The site on Aeromonas hydroxymyristoyl-ACP dehydratase posed a problem of mixed chemistry. Aliphatic and aromatic side chains lay beside polar groups and exposed backbone, so a binder had to cover a greasy surface while replacing hydrogen bonds otherwise made to water. The binder was a 119-residue nanobody.

Target sequence: MDSSLLPALLARQVTSDGVQLLLHLSADLPWFAGHFPGAPLLPGVTQLQLAIHFARAEKLFTGEFQGMDQLKFQRPLRPDDRCWLILRAHGDGQLRFEYRLGSAEDVDTLPLASNGRVKLS

Starting nanobody: QVQLVESGGGLVQAGGSLRLSCAASGSISIFNIMGWYRQAPGKQRELVAAIEIFAEIFYADSVKGRFTISRDNAKNTVYLQMNSLKPGDTAVYYCNLQEFELFTAREYWGQGTQVTVSS

Every structure and every effect on binding described here came from computation rather than experiment. Numbering is sequential along each chain and follows no antibody scheme; residues belong to the binder unless assigned to the target. Each trial was compared with the parent sequence, meaning the best design at that point.

## Trial 1

Applied to the parent sequence, Glu52→Asp + Phe54→Trp + Glu101→Ala was predicted to disfavor binding strongly. No reliable complex emerged. In CDR2, Glu52 had hydrogen-bonded to the backbone of target Gly44 and Val45, while Phe54 lay against target Val45, Leu48, Met68 and Leu71. Glu101 in CDR3 had made little contact. Aspartate may have been too short, or tryptophan too bulky.

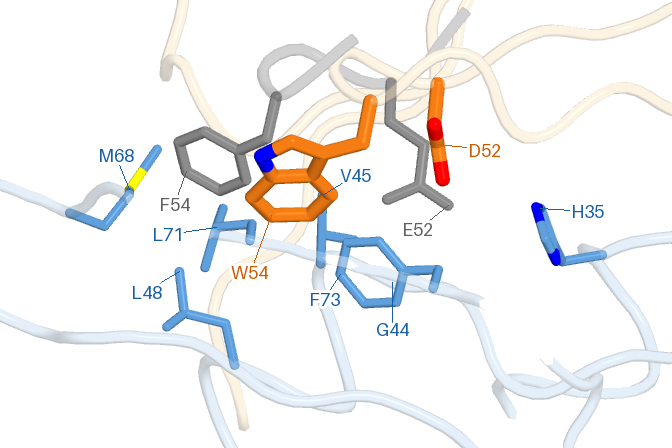
Phe54→Trp and Glu52→Asp are shown with old side chains in gray, new ones in orange, and target residues including Gly44, Val45 and Met68 in blue. Each close-up shows one of several predicted models, with close polar atoms joined by dashes; some don't hold up in repeat predictions, and the text doesn't count them.

## Trial 2

The Phe31→Tyr + Ile53→Met + Phe100→Trp variant's predicted affinity was lower than that of the parent sequence. Tyr31 in CDR1 lost target Phe65, and Met53 found no lasting partner. Trp100 in CDR3 exchanged target Pro43 for target Pro30 while keeping its backbone hydrogen bond to target Gln49. The three contributions were not separated.

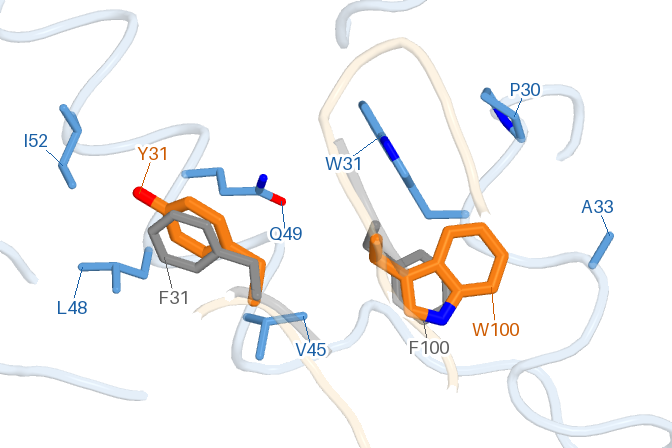
Phe100→Trp and Phe31→Tyr are shown with target Pro30, Trp31, Val45 and Gln49.

## Trial 3

Asn32→Gln rendered the binder less potent in modelled binding than the parent sequence. The variant could not be placed on the target with confidence. Asn32 in CDR1 had only grazed target Val45, so its contacts did not explain the cost of one extra methylene.

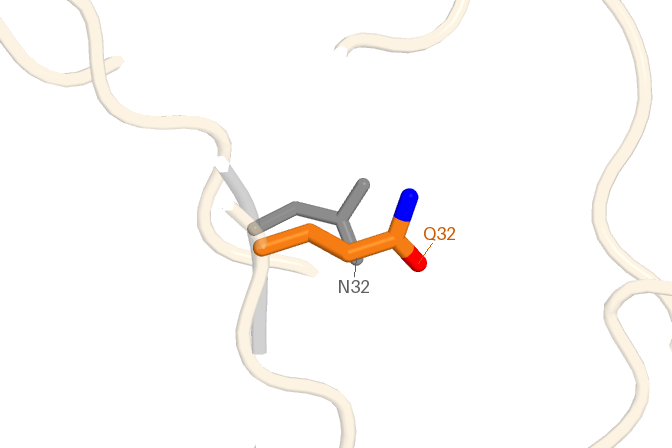
Asn32→Gln is shown with no target residue near enough to draw.

## Trial 4

With Phe31→Tyr alone, the binder was predicted to bind more weakly than the parent sequence. The ring still met target Val45, Leu48 and Gln49 but again lost target Phe65. The added hydroxyl probably suited this largely nonpolar patch poorly.

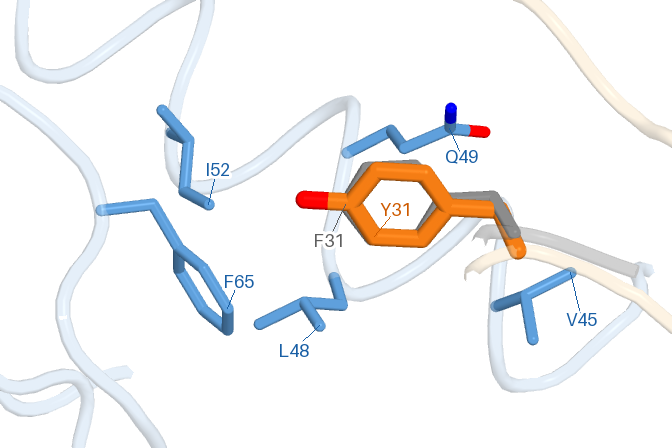
Phe31→Tyr is shown with target Val45, Leu48, Gln49 and Phe65.

## Trial 5

As a variant of the parent sequence, Gln98→Lys + Ala105→Ile was a stronger predicted binder. In CDR3, Ile105 reached target Trp31, whereas alanine had lacked a stable partner. Phe100 lost its own contact with that tryptophan, and Lys98 only brushed target Gly34, whose backbone glutamine had hydrogen-bonded. New aliphatic packing on the indole plausibly outweighed these losses, although neither edit was tested alone. Both were carried forward.

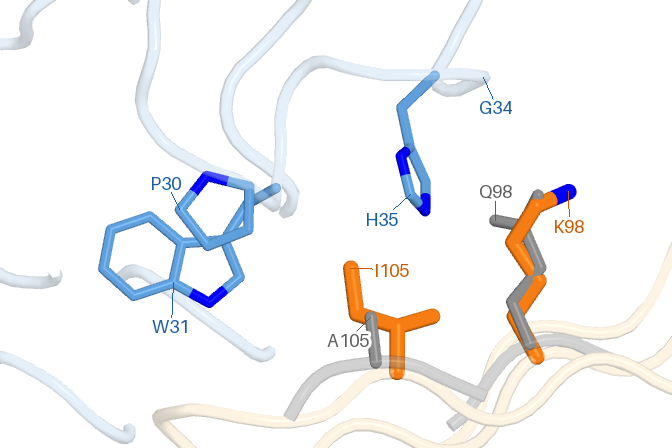
Gln98→Lys and Ala105→Ile are shown with target Pro30, Trp31, Gly34 and His35.

## Trial 6

The computed effect of Phe58→Leu + Lys98→Tyr + Ile105→Lys was to reduce binding greatly relative to the parent sequence. No dependable binding arrangement was found. The edits removed a CDR2 ring from target Phe36 and Leu41, added bulk near target Gly34, and placed a charge where isoleucine had covered target Trp31. Any of these could have contributed.

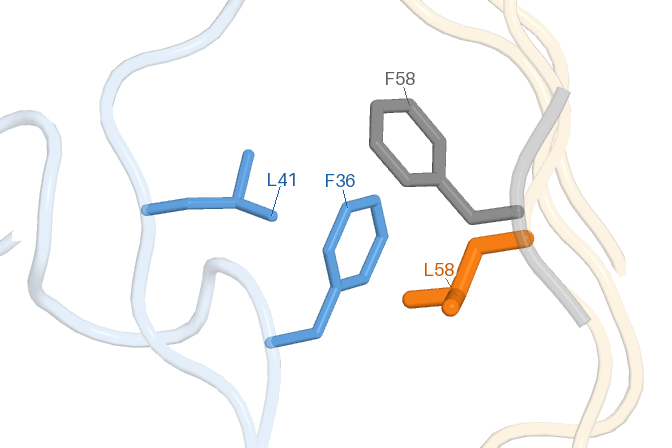
Phe58→Leu is shown with target Phe36 and Leu41.

## Trial 7

Applied to the parent sequence, Phe58→Tyr was predicted to favor binding. Tyrosine preserved the packing against target Phe36 and Leu41 and recovered a contact with target His35 seen in the starting design. A ring with a polar tip appeared to suit this boundary between hydrophobic side chains and a histidine. Tyr58 was retained.

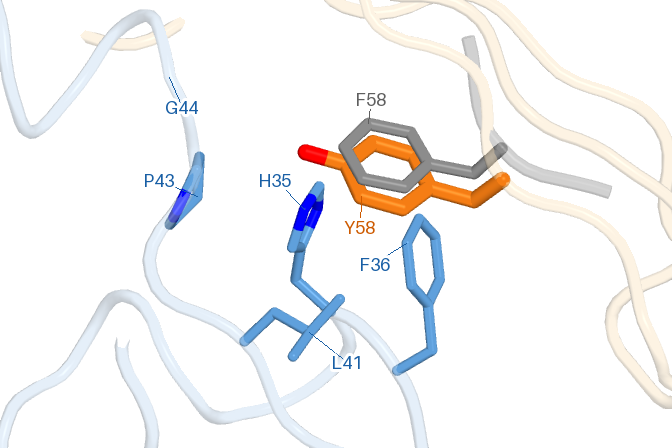
Phe58→Tyr is shown with target His35, Phe36 and Leu41.

## Trial 8

The Ile30→Tyr + Asn32→Tyr variant's modelled affinity was far lower than that of the parent sequence. In CDR1, Tyr30 kept target Phe65 and added target Met68, while Tyr32 stayed peripheral. Glu52 gained a hydrogen bond to target His35, but Lys98 lost one that it made in this parent to the backbone of target Gly34. The two large rings may have shifted how the binder sat.

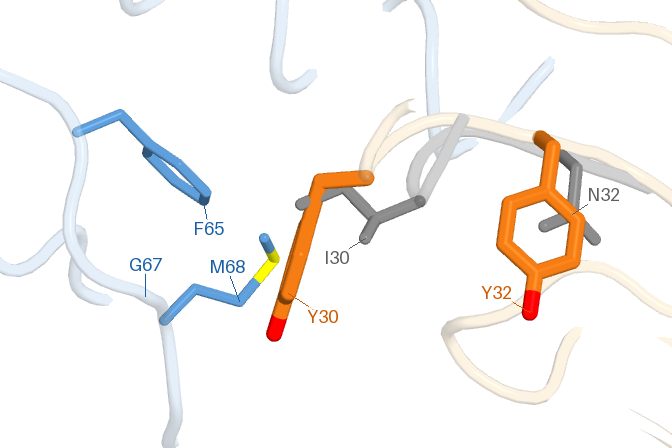
Ile30→Tyr and Asn32→Tyr are shown with target Phe65, Gly67 and Met68.

## Trial 9

Phe100→Glu + Leu102→Asn left the binder much less potent in predicted binding than the parent sequence. Glu100 hydrogen-bonded to target Thr46 but gave up target Pro43 and Val45 and the bond from its backbone to target Gln49. Asn102 scarcely reached the surface, whereas leucine had rested on target Gln49, Leu50 and His53. Polar side chains apparently could not replace this hydrophobic cover, even though Phe103 gained contacts.

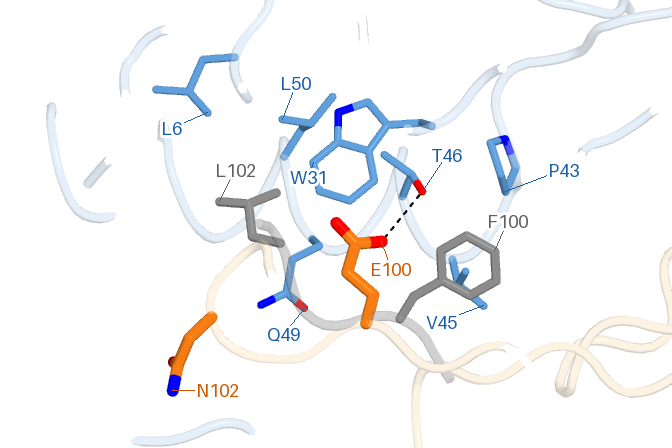
Phe100→Glu and Leu102→Asn are shown with target Pro43, Val45, Thr46, Gln49 and Leu50.

## Trial 10

With Leu102→His + Phe103→Tyr, the binder was expected to bind far more weakly than the parent sequence. Tyr103 kept target Met1, Leu5 and Leu6 and added a hydrogen bond to target His53. His102, however, disengaged, losing both its packing and its backbone hydrogen bond to target Trp31. As in trial 9, losing the leucine was a plausible cause.

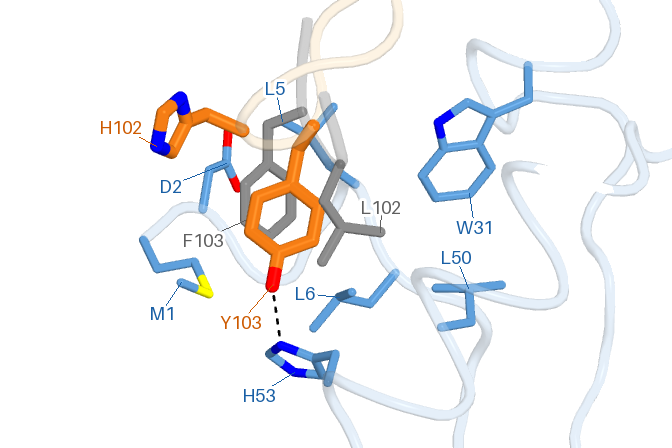
Phe103→Tyr and Leu102→His are shown with target Leu5, Leu6, Leu50 and His53.

## Trial 11

As a variant of the parent sequence, Glu52→Leu + Ile105→Met was a much weaker predicted binder. Its placement on the target was uncertain. A leucine side chain could not reproduce the carboxylate's hydrogen bonds to the backbone of target Gly44 and Val45, a likely liability, though altered packing on target Trp31 may also have mattered.

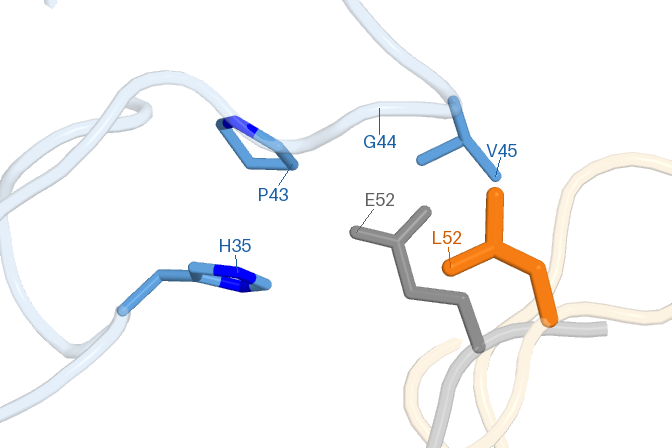
Glu52→Leu is shown with target His35, Pro43, Gly44 and Val45.

## Trial 12

The modelled effect of Ile53→Gly + Phe54→Ile + Phe100→Leu was to reduce binding relative to the parent sequence. Ile54 lost target Leu48 but gained target Gly44 and Phe73, and Leu100 kept the phenylalanine's partners. Gly53 made no persistent contact, and Ile33 lost target Val45. The contacts offered no clear explanation; glycine at position 53 may have loosened CDR2.

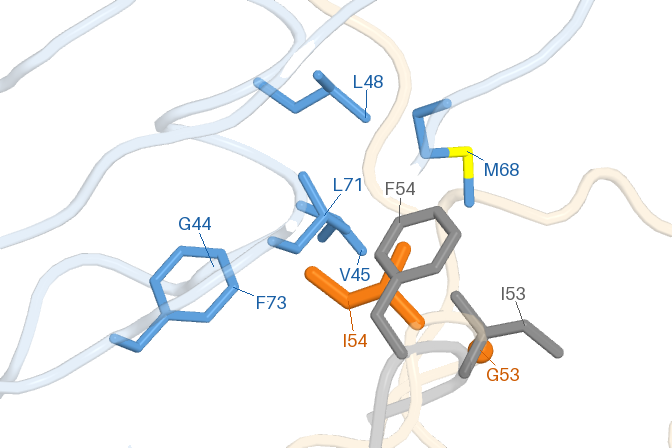
Phe54→Ile and Ile53→Gly are shown with target Gly44, Val45, Leu48 and Phe73.

## Trial 13

Applied to the parent sequence, Glu56→Val + Phe100→Ile + Glu101→Gly was computed to favor binding. Val56 still lay against target Phe73, and Ile100 preserved the contacts with target Pro43, Val45 and Gln49. Gly101 formed a new backbone hydrogen bond to target Trp31, while Ile33 gained target Pro43. Removing two charges near aromatic surfaces and freeing the CDR3 backbone could each have helped. All three edits were kept.

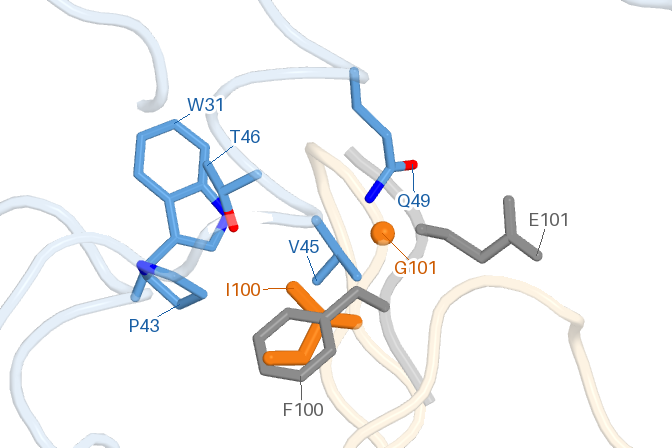
Phe100→Ile and Glu101→Gly are shown with target Trp31, Pro43, Val45 and Gln49.

## Trial 14

The Asn32→Val + Ile33→Asn + Phe54→Val variant's predicted affinity was far below that of the parent sequence. Val32 remained marginal, while Asn33 traded packing on target His35, Pro43 and Val45 for a hydrogen bond to that histidine. Val54 reached only target Leu71 and Phe73, and Tyr58 lost target His35 and Leu41. Too little nonpolar bulk seemed to remain over the middle of the site.

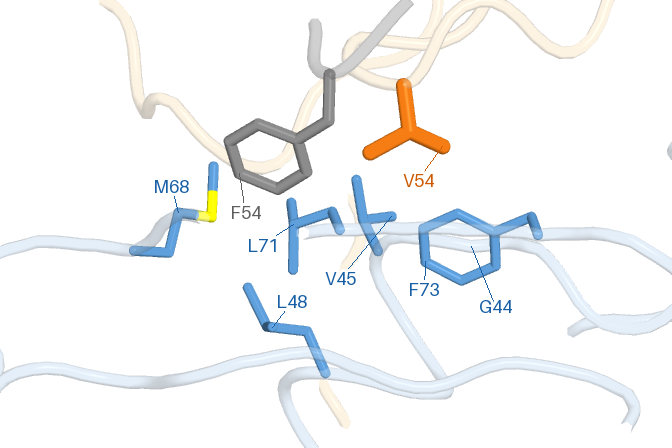
Phe54→Val is shown with target Val45, Met68, Leu71 and Phe73.

## Trial 15

Ile53→Ser + Phe54→Ile + Ala55→Gly rendered the binder more potent in modelled binding than the parent sequence. Ile54 again exchanged target Leu48 for target Gly44 and Phe73, while Ser53 and Gly55 contributed little direct contact. Leu102 gained target Leu6. Because the same isoleucine contacts had accompanied a loss in trial 12, the gain probably depended on the neighboring loop residues or the changed parent. All three edits were carried forward.

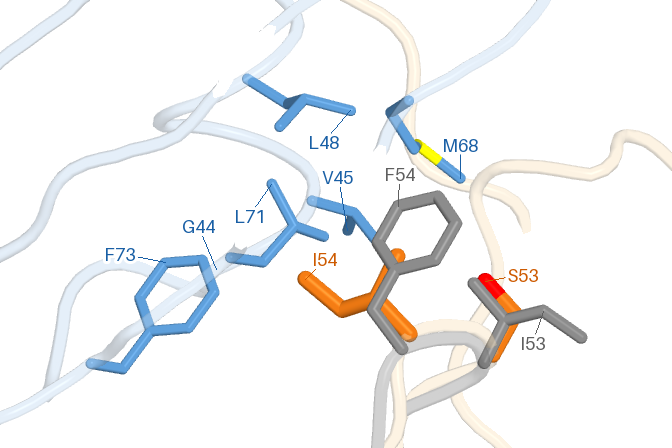
Phe54→Ile and Ile53→Ser are shown with target Gly44, Val45, Met68, Leu71 and Phe73.

## Trial 16

With Phe31→Leu + Ile54→Phe + Phe103→Leu, the binder was predicted to bind much more weakly than the parent sequence. Leu31 gained target Leu48 but lost target Val45 and Phe65. Phe54 kept the isoleucine's partners, and Leu103 added target Met1 and Leu5. The loss of target Phe65 echoed trial 4, suggesting a role for position 31 without isolating it.

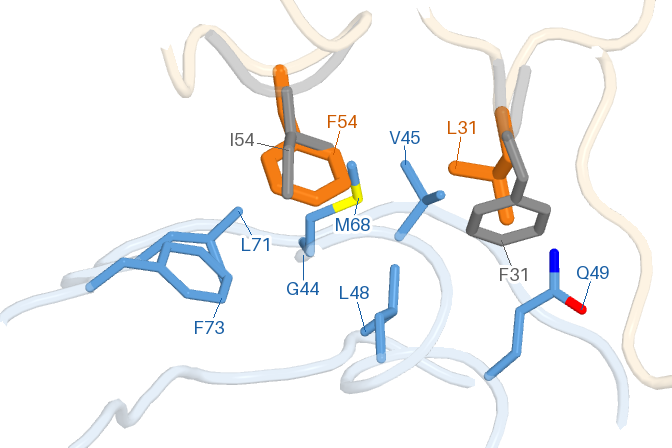
Ile54→Phe and Phe31→Leu are shown with target Val45, Leu48, Gln49 and Met68.

## Trial 17

As a variant of the parent sequence, Ala50→Ile was a weaker predicted binder. This CDR2 position still touched target Phe36, and Ile33 regained target Val45, but Tyr58 lost target His35 and Leu41, and Lys98 no longer packed against target Gly34. The branched side chain probably crowded its neighbors.

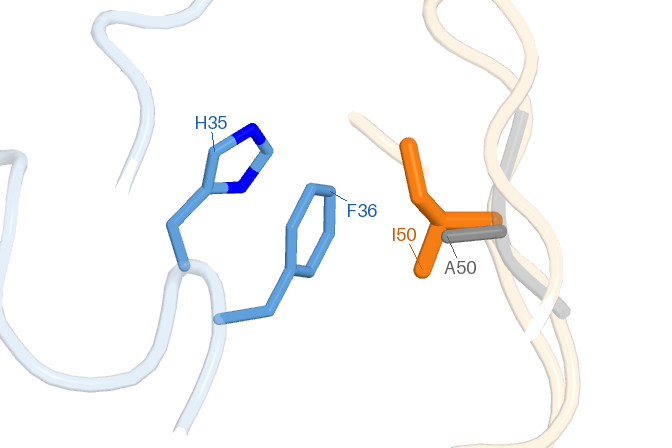
Ala50→Ile is shown with target His35 and Phe36.

## Trial 18

The computed effect of Ala50→Ile + Tyr58→Leu was to reduce binding relative to the parent sequence. Both new side chains touched only target Phe36, leaving the tyrosine's contacts with target His35 and Leu41 unreplaced. A smaller residue at position 58 thus did not appear to compensate for the larger one at position 50.

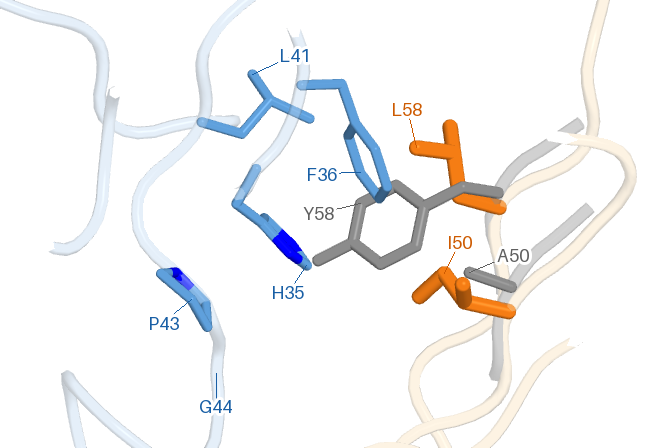
Tyr58→Leu and Ala50→Ile are shown with target His35, Phe36 and Leu41.

## The resulting design

The best design came from trial 15 and also carried the edits of trials 5, 7 and 13. It was predicted to bind far better than the starting nanobody, with a confidently modelled interface.

Final nanobody: QVQLVESGGGLVQAGGSLRLSCAASGSISIFNIMGWYRQAPGKQRELVAAIESIGVIYYADSVKGRFTISRDNAKNTVYLQMNSLKPGDTAVYYCNLKEIGLFTIREYWGQGTQVTVSS

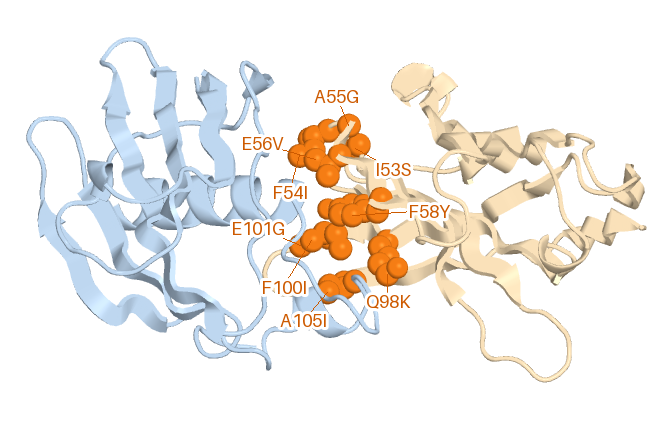
The final complex is shown with the target in pale blue, the binder in pale orange, and side chains that differ from the start as orange spheres.

## What the predictions favored

The predictions favored hydrophobic packing around a few hydrogen bonds involving backbone. Glu52 bonded to the backbone of target Gly44 and Val45, and Lys98 to that of target Gly34, while the backbones of Ile100 and Gly101 engaged target Gln49 and Trp31, respectively.

Single edits gave the clearest preferences: phenylalanine at 31 against target Phe65, tyrosine at 58 across target His35, Phe36 and Leu41, a small alanine at 50, and asparagine over glutamine at 32. Combined edits suggested aliphatic side chains elsewhere: Ile33 on target His35 and Pro43, Ile54 and Val56 around target Phe73, Ile100 on target Val45, Leu102 on target Leu50 and His53, and Ile105 on target Pro30 and Trp31.

The changes to avoid, on the less direct evidence of combined edits, were replacing Glu52, putting polar side chains at 33, 100 or 102, and placing large rings at 30 and 32. New side-chain hydrogen bonds did not rescue predicted binding in variants that gave up this hydrophobic packing.